Mutations in a nanobody designed against 4-oxalocrotonate tautomerase

The target was 4-oxalocrotonate tautomerase, with the sequence: MPLVHVSLRAGKPEAYRQAIFDSLYRAMHETFEVPEDDQFMTATEHDAANFRYGASYLGVARSDDLVFIQITANNTRTVKQKKLLFRRIAELLSESAGIRPEDVFVSLVEVAKENWSLGNGLAQYA

The starting nanobody, numbered sequentially along its chain, was: QVQLVESGGGLVQVGGSLRLSCVVSGSVEDLFLLGWYRQAPGKRREMVADIHKSGRTYYAGSVKGRFTISRDNAKKTSYLQMNNVKPEDTGVYYCRLLELGDYWGQGTQVTVSS

Structure prediction before any mutation:
């Protein structure tokens, strides 16, 4: 059960955001074994005044095409699965949307299963 | 060390079929993701097909319905069955193994002639 939030600069067509979602789903399917109907994603577009990034932090040259990706997921995945997830996200976004790997920024937030309520006020995994 | 060796490349007529094989040798844990990529002259290398250790497959749109990827874990081998080939399928075909390491074969030439 991943929850995904994507933050990016405004000015891209809807098909660009849909390609991002499809690539993120595929990466999570391959590496985290996420089922097909387990897709929960949002995107927020920002104007320039509300979008800030480190242009060269840790030696990575970023551009205004930077995409922030936050994935909240169960704390049940291995370091190998996480490393493969990060690689596949960057590869698939490059292939599908032309996003440079330097512009793919991923934060993975892990939660215990009891910290989800997927509807009806129930903790379905607890 | 881990080595990937492709075979089965060659000349094939438009509309014909060809089967590529990739044998993985050396010590690997689980053959996590096996893939086939291709590079035509003057173009970038592109993904053709992937097969996950679970058997799940993915194909580039340009080959979907014509090519089939499969794996034989006992033989540590992946296969690419290429059917109804087109001139645009001409190129060097590379197999790939992705797990913690990222391993590539040396490539096998496929040439589609009319």
């Amino acid at each position: 059960m991943p929850l995904v939030h994507v933050s990016l600069r405004a000015g891209k067509p809807e098909a660009y955001r849909q390609a991002i979602f499809d690539s993120l789903y595929r990466a999570m399917h391959e590496t985290f074994e996420v089922p097909e109907d387990d897709q929960f994603m949002t995107a927020t577009e920002h104007d320039a005044a509300n979008f800030r990034y480190g242009a060269s932090y840790l030696g990575v040259a970023r551009s205004d095409d930077l995409v922030f990706i936050q994935i909240t997921a169960n704390n049940t995945r291995t370091v190998k699965q996480k490393k493969l997830l990060f690689r596949r996200i960057a590869e698939l976004l490059s292939e599908s949307a032309g996003i440079r790997p330097e512009d793919v920024f991923v934060s993975l937030v892990e939660v215990a299963k009891e910290n989800w309520s997927l509807g009806n006020g129930l903790a379905q995994y607890a | 060390q881990v080595q990937l060796v492709e075979s089965g490349g060659g000349l094939v007529q438009v509309g014909g079929s060809l089967r590529l094989s990739c044998v993985v040798s050396g010590s690997v844990e689980d053959l996590f993701l096996l893939g086939w990529y291709r590079q035509a002259p003057g173009k970038r290398r592109e993904m053709v097909a992937d097969i996950h250790k679970s058997g799940r497959t993915y194909y580039a749109g340009s080959v979907k319905g014509r090519f089939t990827i499969s794996r034989d874990n006992a033989k540590k081998t992946s296969y690419l069955q290429m059917n109804n080939v087109k001139p645009e399928d001409t190129g060097v075909y590379y197999c790939r193994l992705l797990e913690l390491g990222d391993y590539w074969g040396q490539g096998t030439q496929v040439t589609v002639s009319s």

All structures and effects on binding described here were computational predictions rather than measurements.

The first mutant changed Leu33 to Glu in the binder's CDR1. The starting design, which served as the parent sequence, could not be placed reliably on the target, so its residues had no assignable contacts. Against the target, the mutant was predicted to perform worse than the parent. It too lacked a dependable binding mode.

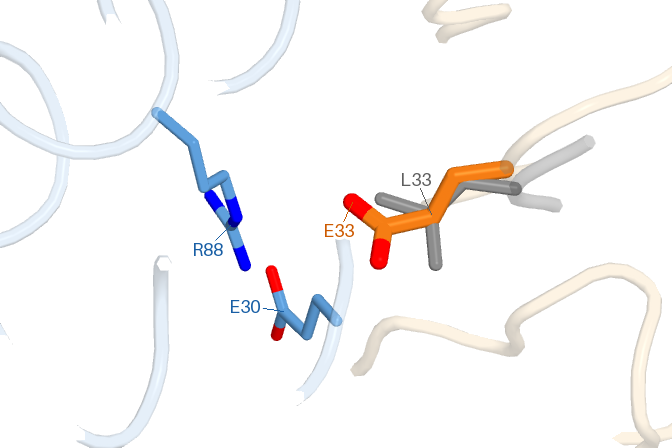
Leu33 to Glu near target Glu30 and Arg88, with the old side chain in gray, the new in orange and target residues in blue. Dashes in these pictures mark polar contacts in a single prediction; the description keeps to bonds found in a majority of the models.

The opposite charge was tried by changing Leu33 to Lys. When this was introduced, predicted binding was weakened. The placement stayed uncertain, and neither charge had proved a useful substitute for the hydrophobic leucine.

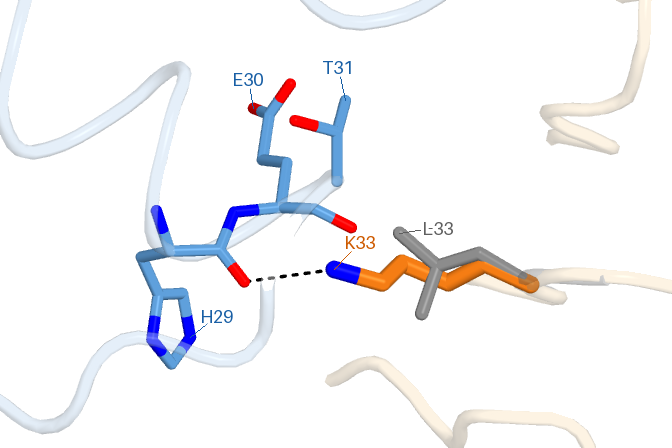
Leu33 to Lys near target His29, Glu30 and Thr31, with the old binder superposed on the new pose.

In CDR3, Leu98, likewise without known partners, was changed to Asp. Once this mutation was made, the modelled interaction was undermined. No reliable complex emerged to show why.

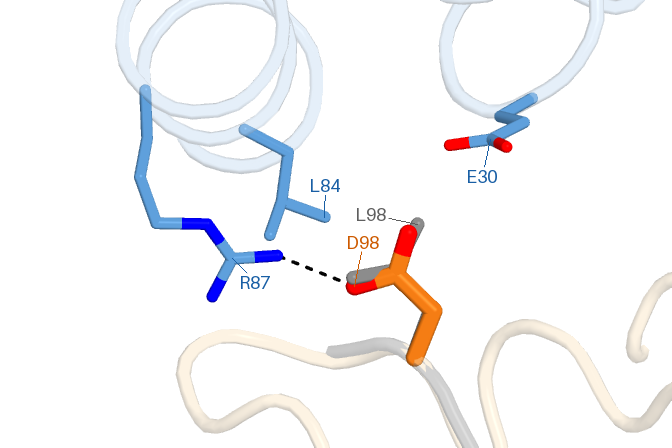
Leu98 to Asp near target Glu30, Leu84 and Arg87, with the old binder superposed on the new pose.

One mutant combined Leu33 to Ile, His52 to Pro in CDR2 and Arg96 to Asp in CDR3. Its predicted grip on the target was looser than before. With the binding mode unresolved, the loss could not be divided among the branched side chain, the backbone restraint and the charge reversal.

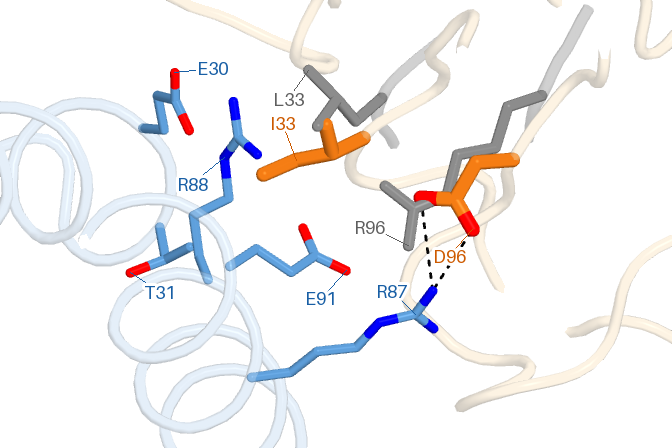
Leu33 to Ile and Arg96 to Asp near target Glu30, Thr31, Arg87 and Arg88.

Phe32 to Leu exchanged a CDR1 aromatic ring for a smaller aliphatic group. Carrying it, the nanobody was predicted to be a weaker binder than the parent. Hydrophobicity alone may not have sufficed here, although no contacts could be established.

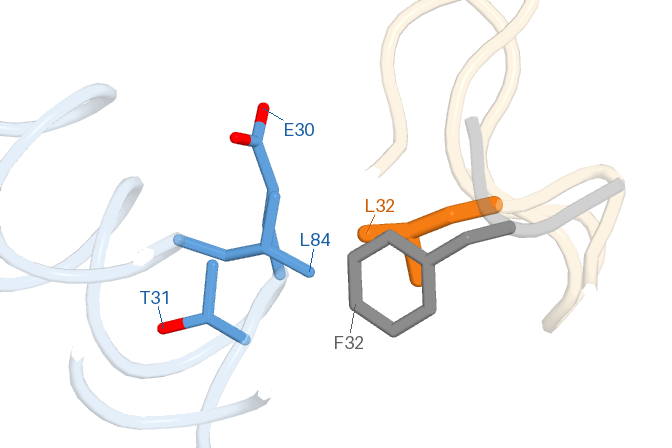
Phe32 to Leu near target Glu30, Thr31 and Leu84.

Phe32 to Leu was then combined with Leu33 to Trp and Arg96 to Asn. This mutant was computed to perform worse than the parent. Its position remained doubtful, and the added mutations had not together made up for Leu32.

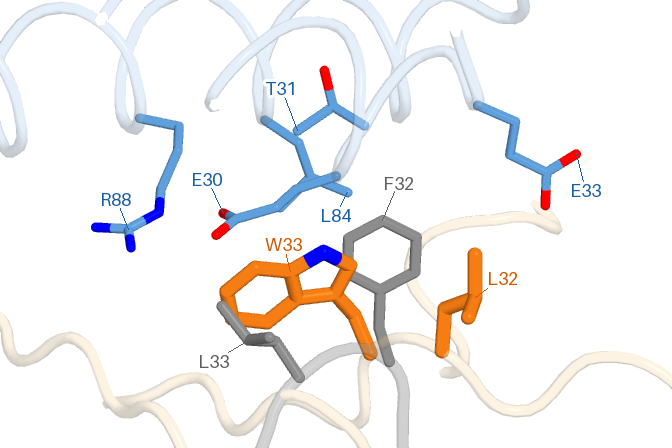
Phe32 to Leu and Leu33 to Trp near target Glu30, Thr31, Glu33 and Leu84.

Another mutant altered every CDR, with Leu33 to Pro, Arg56 to Gln and Leu100 to Tyr. With these introduced, predicted binding was weakened. There was again no trustworthy interface, and no single mutation could be blamed.

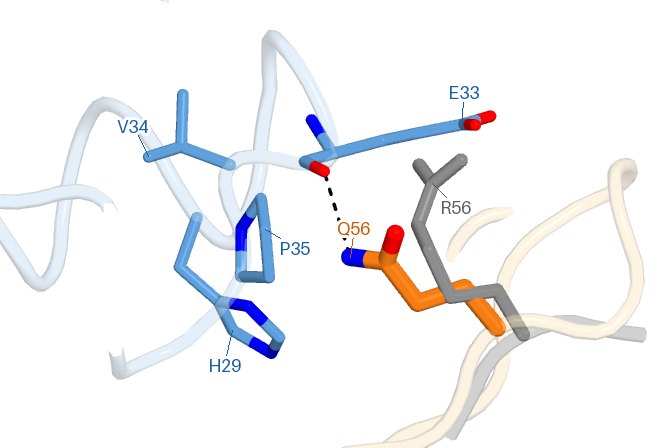
Arg56 to Gln near target His29, Glu33, Val34 and Pro35, with the old binder superposed on the new pose.

Phe32 was next changed to the β-branched Ile. Once this was done, the modelled interaction was undermined. The complex was still ill-defined, but the agreement with Leu32 suggested that the size or flatness of the ring mattered.

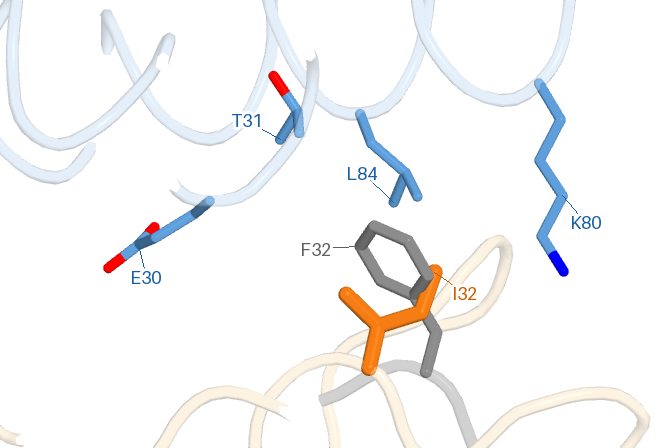
Phe32 to Ile near target Glu30, Thr31, Lys80 and Leu84.

Leu33 to Trp, tested alone, placed a bulky indole in CDR1. The mutant's expected grip was looser than before, and no settled orientation appeared. Added bulk, like added charge, had failed to improve on leucine.

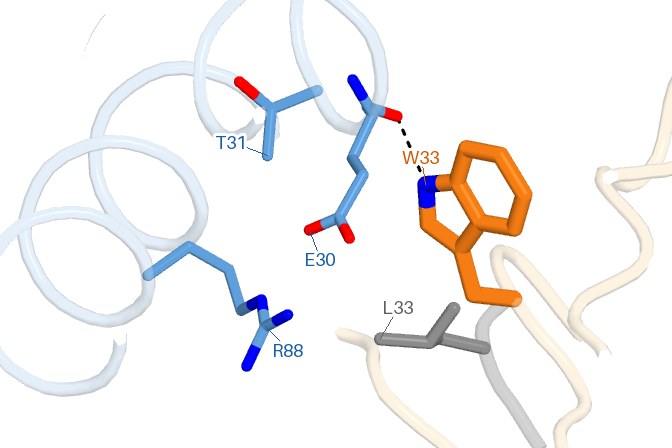
Leu33 to Trp near target Glu30, Thr31 and Arg88.

Leu100 to Val shortened a hydrophobic side chain in CDR3. Carrying it, the nanobody was predicted to bind much as the parent did. Since neither could be positioned with confidence, this said little about the site, and the starting design remained the parent.

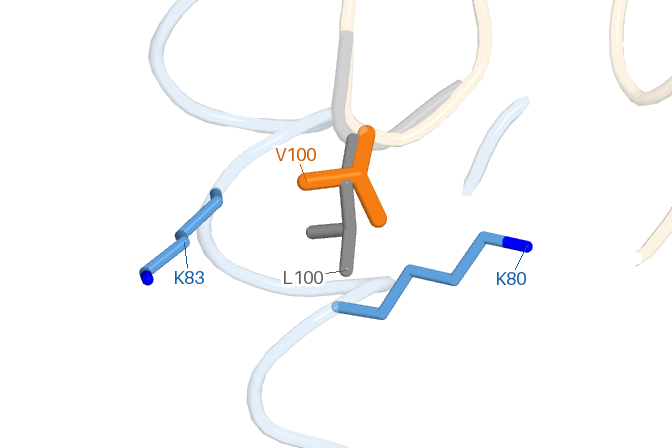
Leu100 to Val near target Lys80 and Lys83.

His52 in CDR2, which had no established contacts, was changed to Asn. Against the target, this mutant was predicted to perform far better than the parent. A defined complex now appeared, in which Asn52 formed hydrogen bonds to the backbone of target Glu30 and to target Glu33. The compact amide, able both to donate and to accept hydrogen bonds, may have helped seat CDR2 where a target helix gave way to a loop. This mutant became the parent sequence.

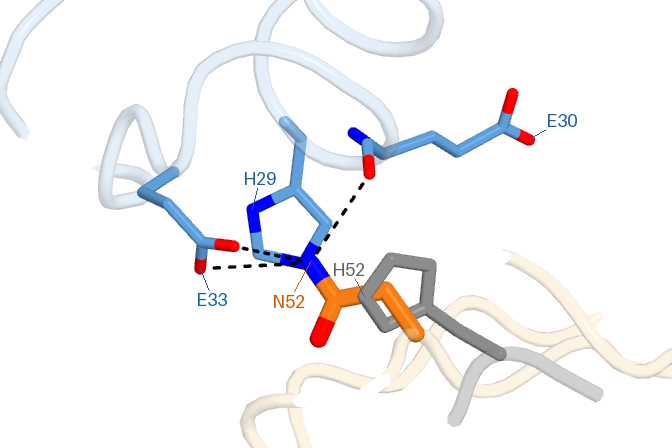
His52 to Asn near target His29, Glu30 and Glu33.

The next mutant carried Asp30 to Gln in CDR1, Arg56 to Asn in CDR2 and Glu99 to Asp in CDR3. In the parent, Asp30 and Glu99 each formed a salt bridge with target Lys80. Arg56 lay against target His29 and Glu33, pairing with the charge of the latter and hydrogen bonding to its backbone. When the mutations were introduced, predicted binding was improved.

Gln30 had no lasting partner, Asn56 rested on target Pro35, and Asp99 only grazed target Leu84. The binder's Asp50 and Asn52 gained hydrogen bonds to target His29, with Asn52 also reaching its backbone. Meanwhile, binder Phe32 lost contact with target Thr31 and Lys80, and binder Met47 with target Arg26. Closer engagement of His29 may have outweighed the lost salt bridges, but no mutation could be credited individually. All three were carried forward.

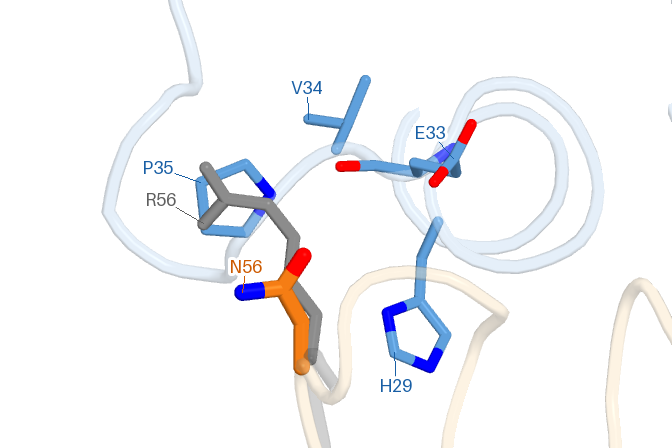
Arg56 to Asn near target His29, Glu33, Val34 and Pro35, with the old binder superposed on the new pose.

Phe32, which in the new parent lay against target Gln81 and Leu84, was changed to Asn. Once this mutation was made, the modelled interaction was undermined. Asn32 merely brushed target Glu30, Thr31 and Leu84. The binder's Arg96 lost its salt bridge to target Glu30, although the backbone of binder Leu100 gained a hydrogen bond to target Arg87. Together with the earlier Leu and Ile mutants, this suggested that a broad aromatic face covered the helix surface better than smaller side chains did.

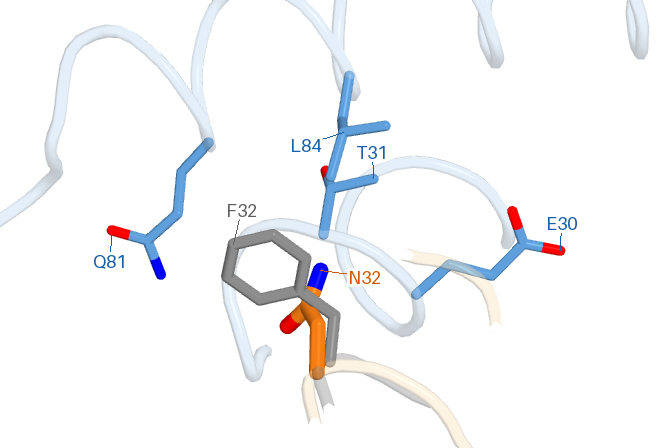
Phe32 to Asn near target Glu30, Thr31, Gln81 and Leu84.

Leu98 to Asp was revisited in this parent, where the leucine nestled against target Glu30, Leu84 and Arg88. The mutant's predicted grip was far looser than before. The complex could no longer be modelled reliably. A carboxylate would have removed nonpolar contact with Leu84 and brought negative charge close to Glu30, which plausibly explained the loss.

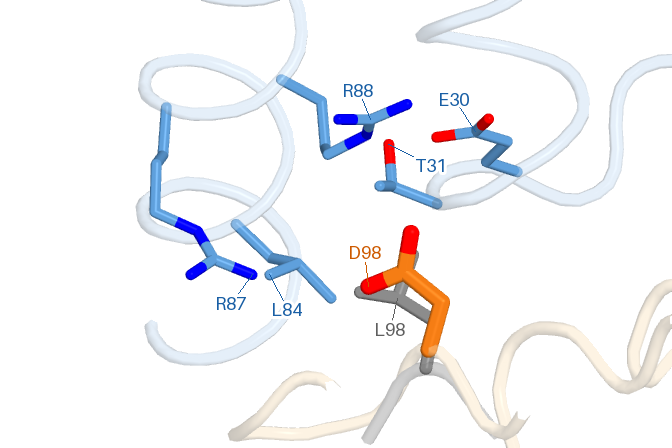
Leu98 to Asp near target Glu30, Leu84, Arg87 and Arg88, with the mutant superposed on the earlier design's pose.

Leu98 to Tyr put an aromatic side chain among the same target residues. Carrying it, the nanobody was predicted to be a far weaker binder than the parent. The defined binding mode was again lost, perhaps because the space could accommodate neither a long, rigid ring nor its hydroxyl.

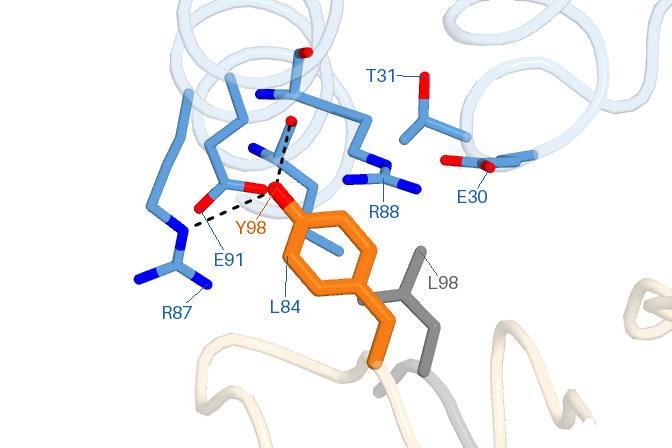
Leu98 to Tyr near target Glu30, Leu84, Arg87 and Arg88.

Gly101 in CDR3, which made only glancing contact with target Arg87, was changed to Pro. This mutant was computed to perform better than the parent. Pro101 had no persistent contact of its own, but binder Asp99 gained a salt bridge to target Lys80 and a backbone hydrogen bond to target Arg87. Against these gains, binder Arg96 came near the like charge of Arg87, binder Asp50 lost its salt bridge to target Arg26, and binder Leu100 drew away from Lys80. Proline restricts the backbone, so it probably acted indirectly, by holding CDR3 in a suitable shape. The mutation was kept in the parent sequence.

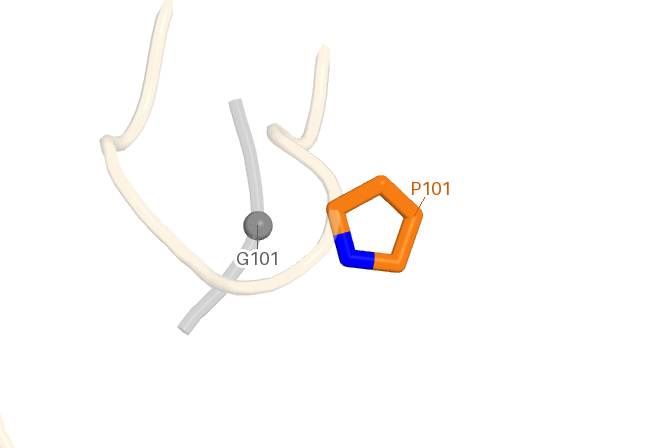
Gly101 to Pro, with no target residue close enough to be drawn.

Asn52 to His restored the original residue at that position. The asparagine had been hydrogen bonding to the side chain and backbone of target His29, and lying against both His29 and Glu33. With histidine reintroduced, predicted binding was essentially unchanged. His52 kept that packing and hydrogen bonded to the backbone of target His29 and Glu30. Binder Phe32 shifted from target Gln81 and Leu84 to Thr31, and binder Lys53 left target Glu33. Binder Asp50 regained its salt bridge to target Arg26, and binder Arg44 reached the backbone of target Glu95. The earlier advantage of asparagine therefore seemed to depend on the surrounding sequence, since either residue now served. The parent retained Asn52.

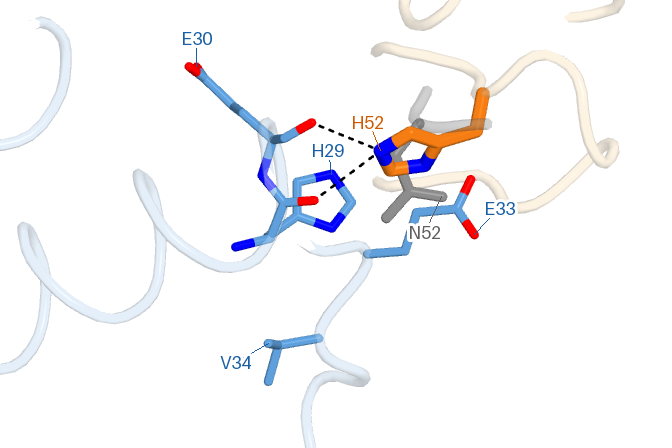
Asn52 to His near target His29, Glu30, Glu33 and Val34.

Leu98, still set against target Glu30, Leu84 and Arg88, was changed to Phe. Once this mutation was made, the modelled interaction was severely undermined, and no credible placement remained. Phenylalanine is hydrophobic and lacks the hydroxyl of tyrosine, so ring size or shape became the likelier problem for both aromatics. Taken with the Asp mutants, this pointed to a snug site suited to a medium-sized aliphatic group.

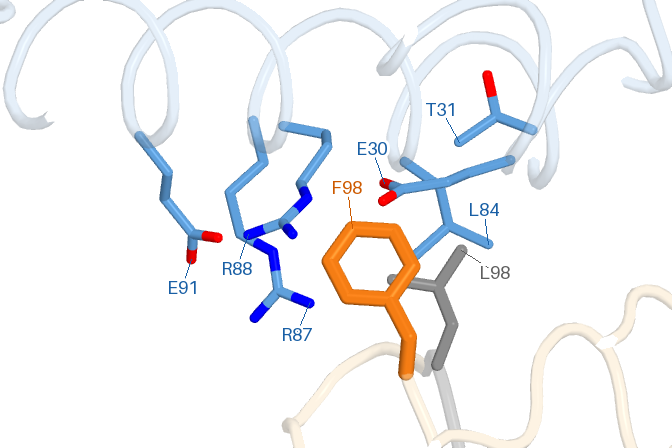
Leu98 to Phe near target Glu30, Leu84, Arg87 and Arg88.

Asp99 to Gln neutralized the residue that formed a salt bridge with target Lys80 and a backbone hydrogen bond with target Arg87. The mutant's predicted grip was no tighter or looser than before. Gln99 hydrogen bonded to Lys80 and preserved the backbone contact, suggesting that a neutral polar partner could stand in for the charge. The parent retained Asp99.

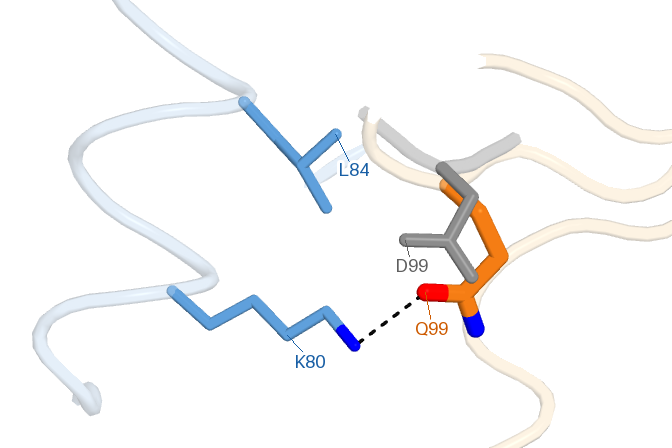
Asp99 to Gln near target Lys80 and Leu84.

The best design thus carried Asp30 to Gln, His52 to Asn, Arg56 to Asn, Glu99 to Asp and Gly101 to Pro. It had a confidently modelled interface and was predicted to bind far better than the starting design. Its sequence was: QVQLVESGGGLVQVGGSLRLSCVVSGSVEQLFLLGWYRQAPGKRREMVADINKSGNTYYAGSVKGRFTISRDNAKKTSYLQMNNVKPEDTGVYYCRLLDLPDYWGQGTQVTVSS

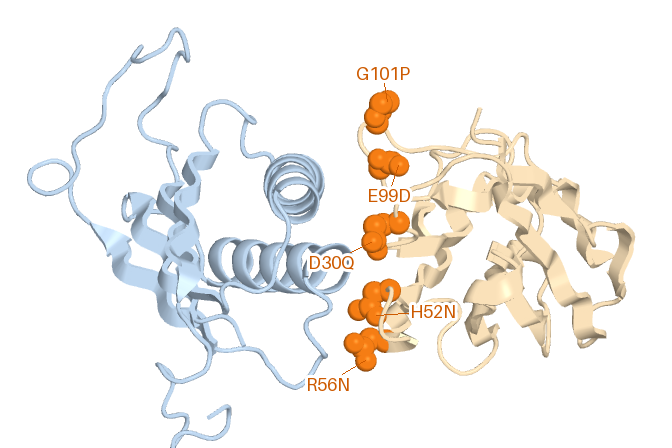
The final complex, with the target in pale blue, the binder in pale orange and side chains differing from the start as orange spheres.

Overall, the predictions favored nonpolar cover for target Leu84, supplied by an aromatic ring at binder position 32 and leucines at 98 and 100. Around target His29 and Glu33 they favored hydrogen-bonding residues in CDR2: Asp50, Ser54, and either Asn or His at 52. Target Lys80 accepted an acid or an amide at binder position 99, while proline at 101 appeared to support that loop. The binder's Arg96 paired with target Glu30, Asp102 with target Arg87, and Tyr37 with target Arg26, while Tyr58 lay across target Tyr25, Arg26 and His29, although none of these binder residues was varied alone.

The predictions argued most strongly against an acid or an aromatic ring at binder position 98, and also against smaller residues at 32. Charge or extra bulk in place of binder Leu33, which finally rested against target Glu30, was disfavored too, though that evidence came only from designs whose placement was uncertain.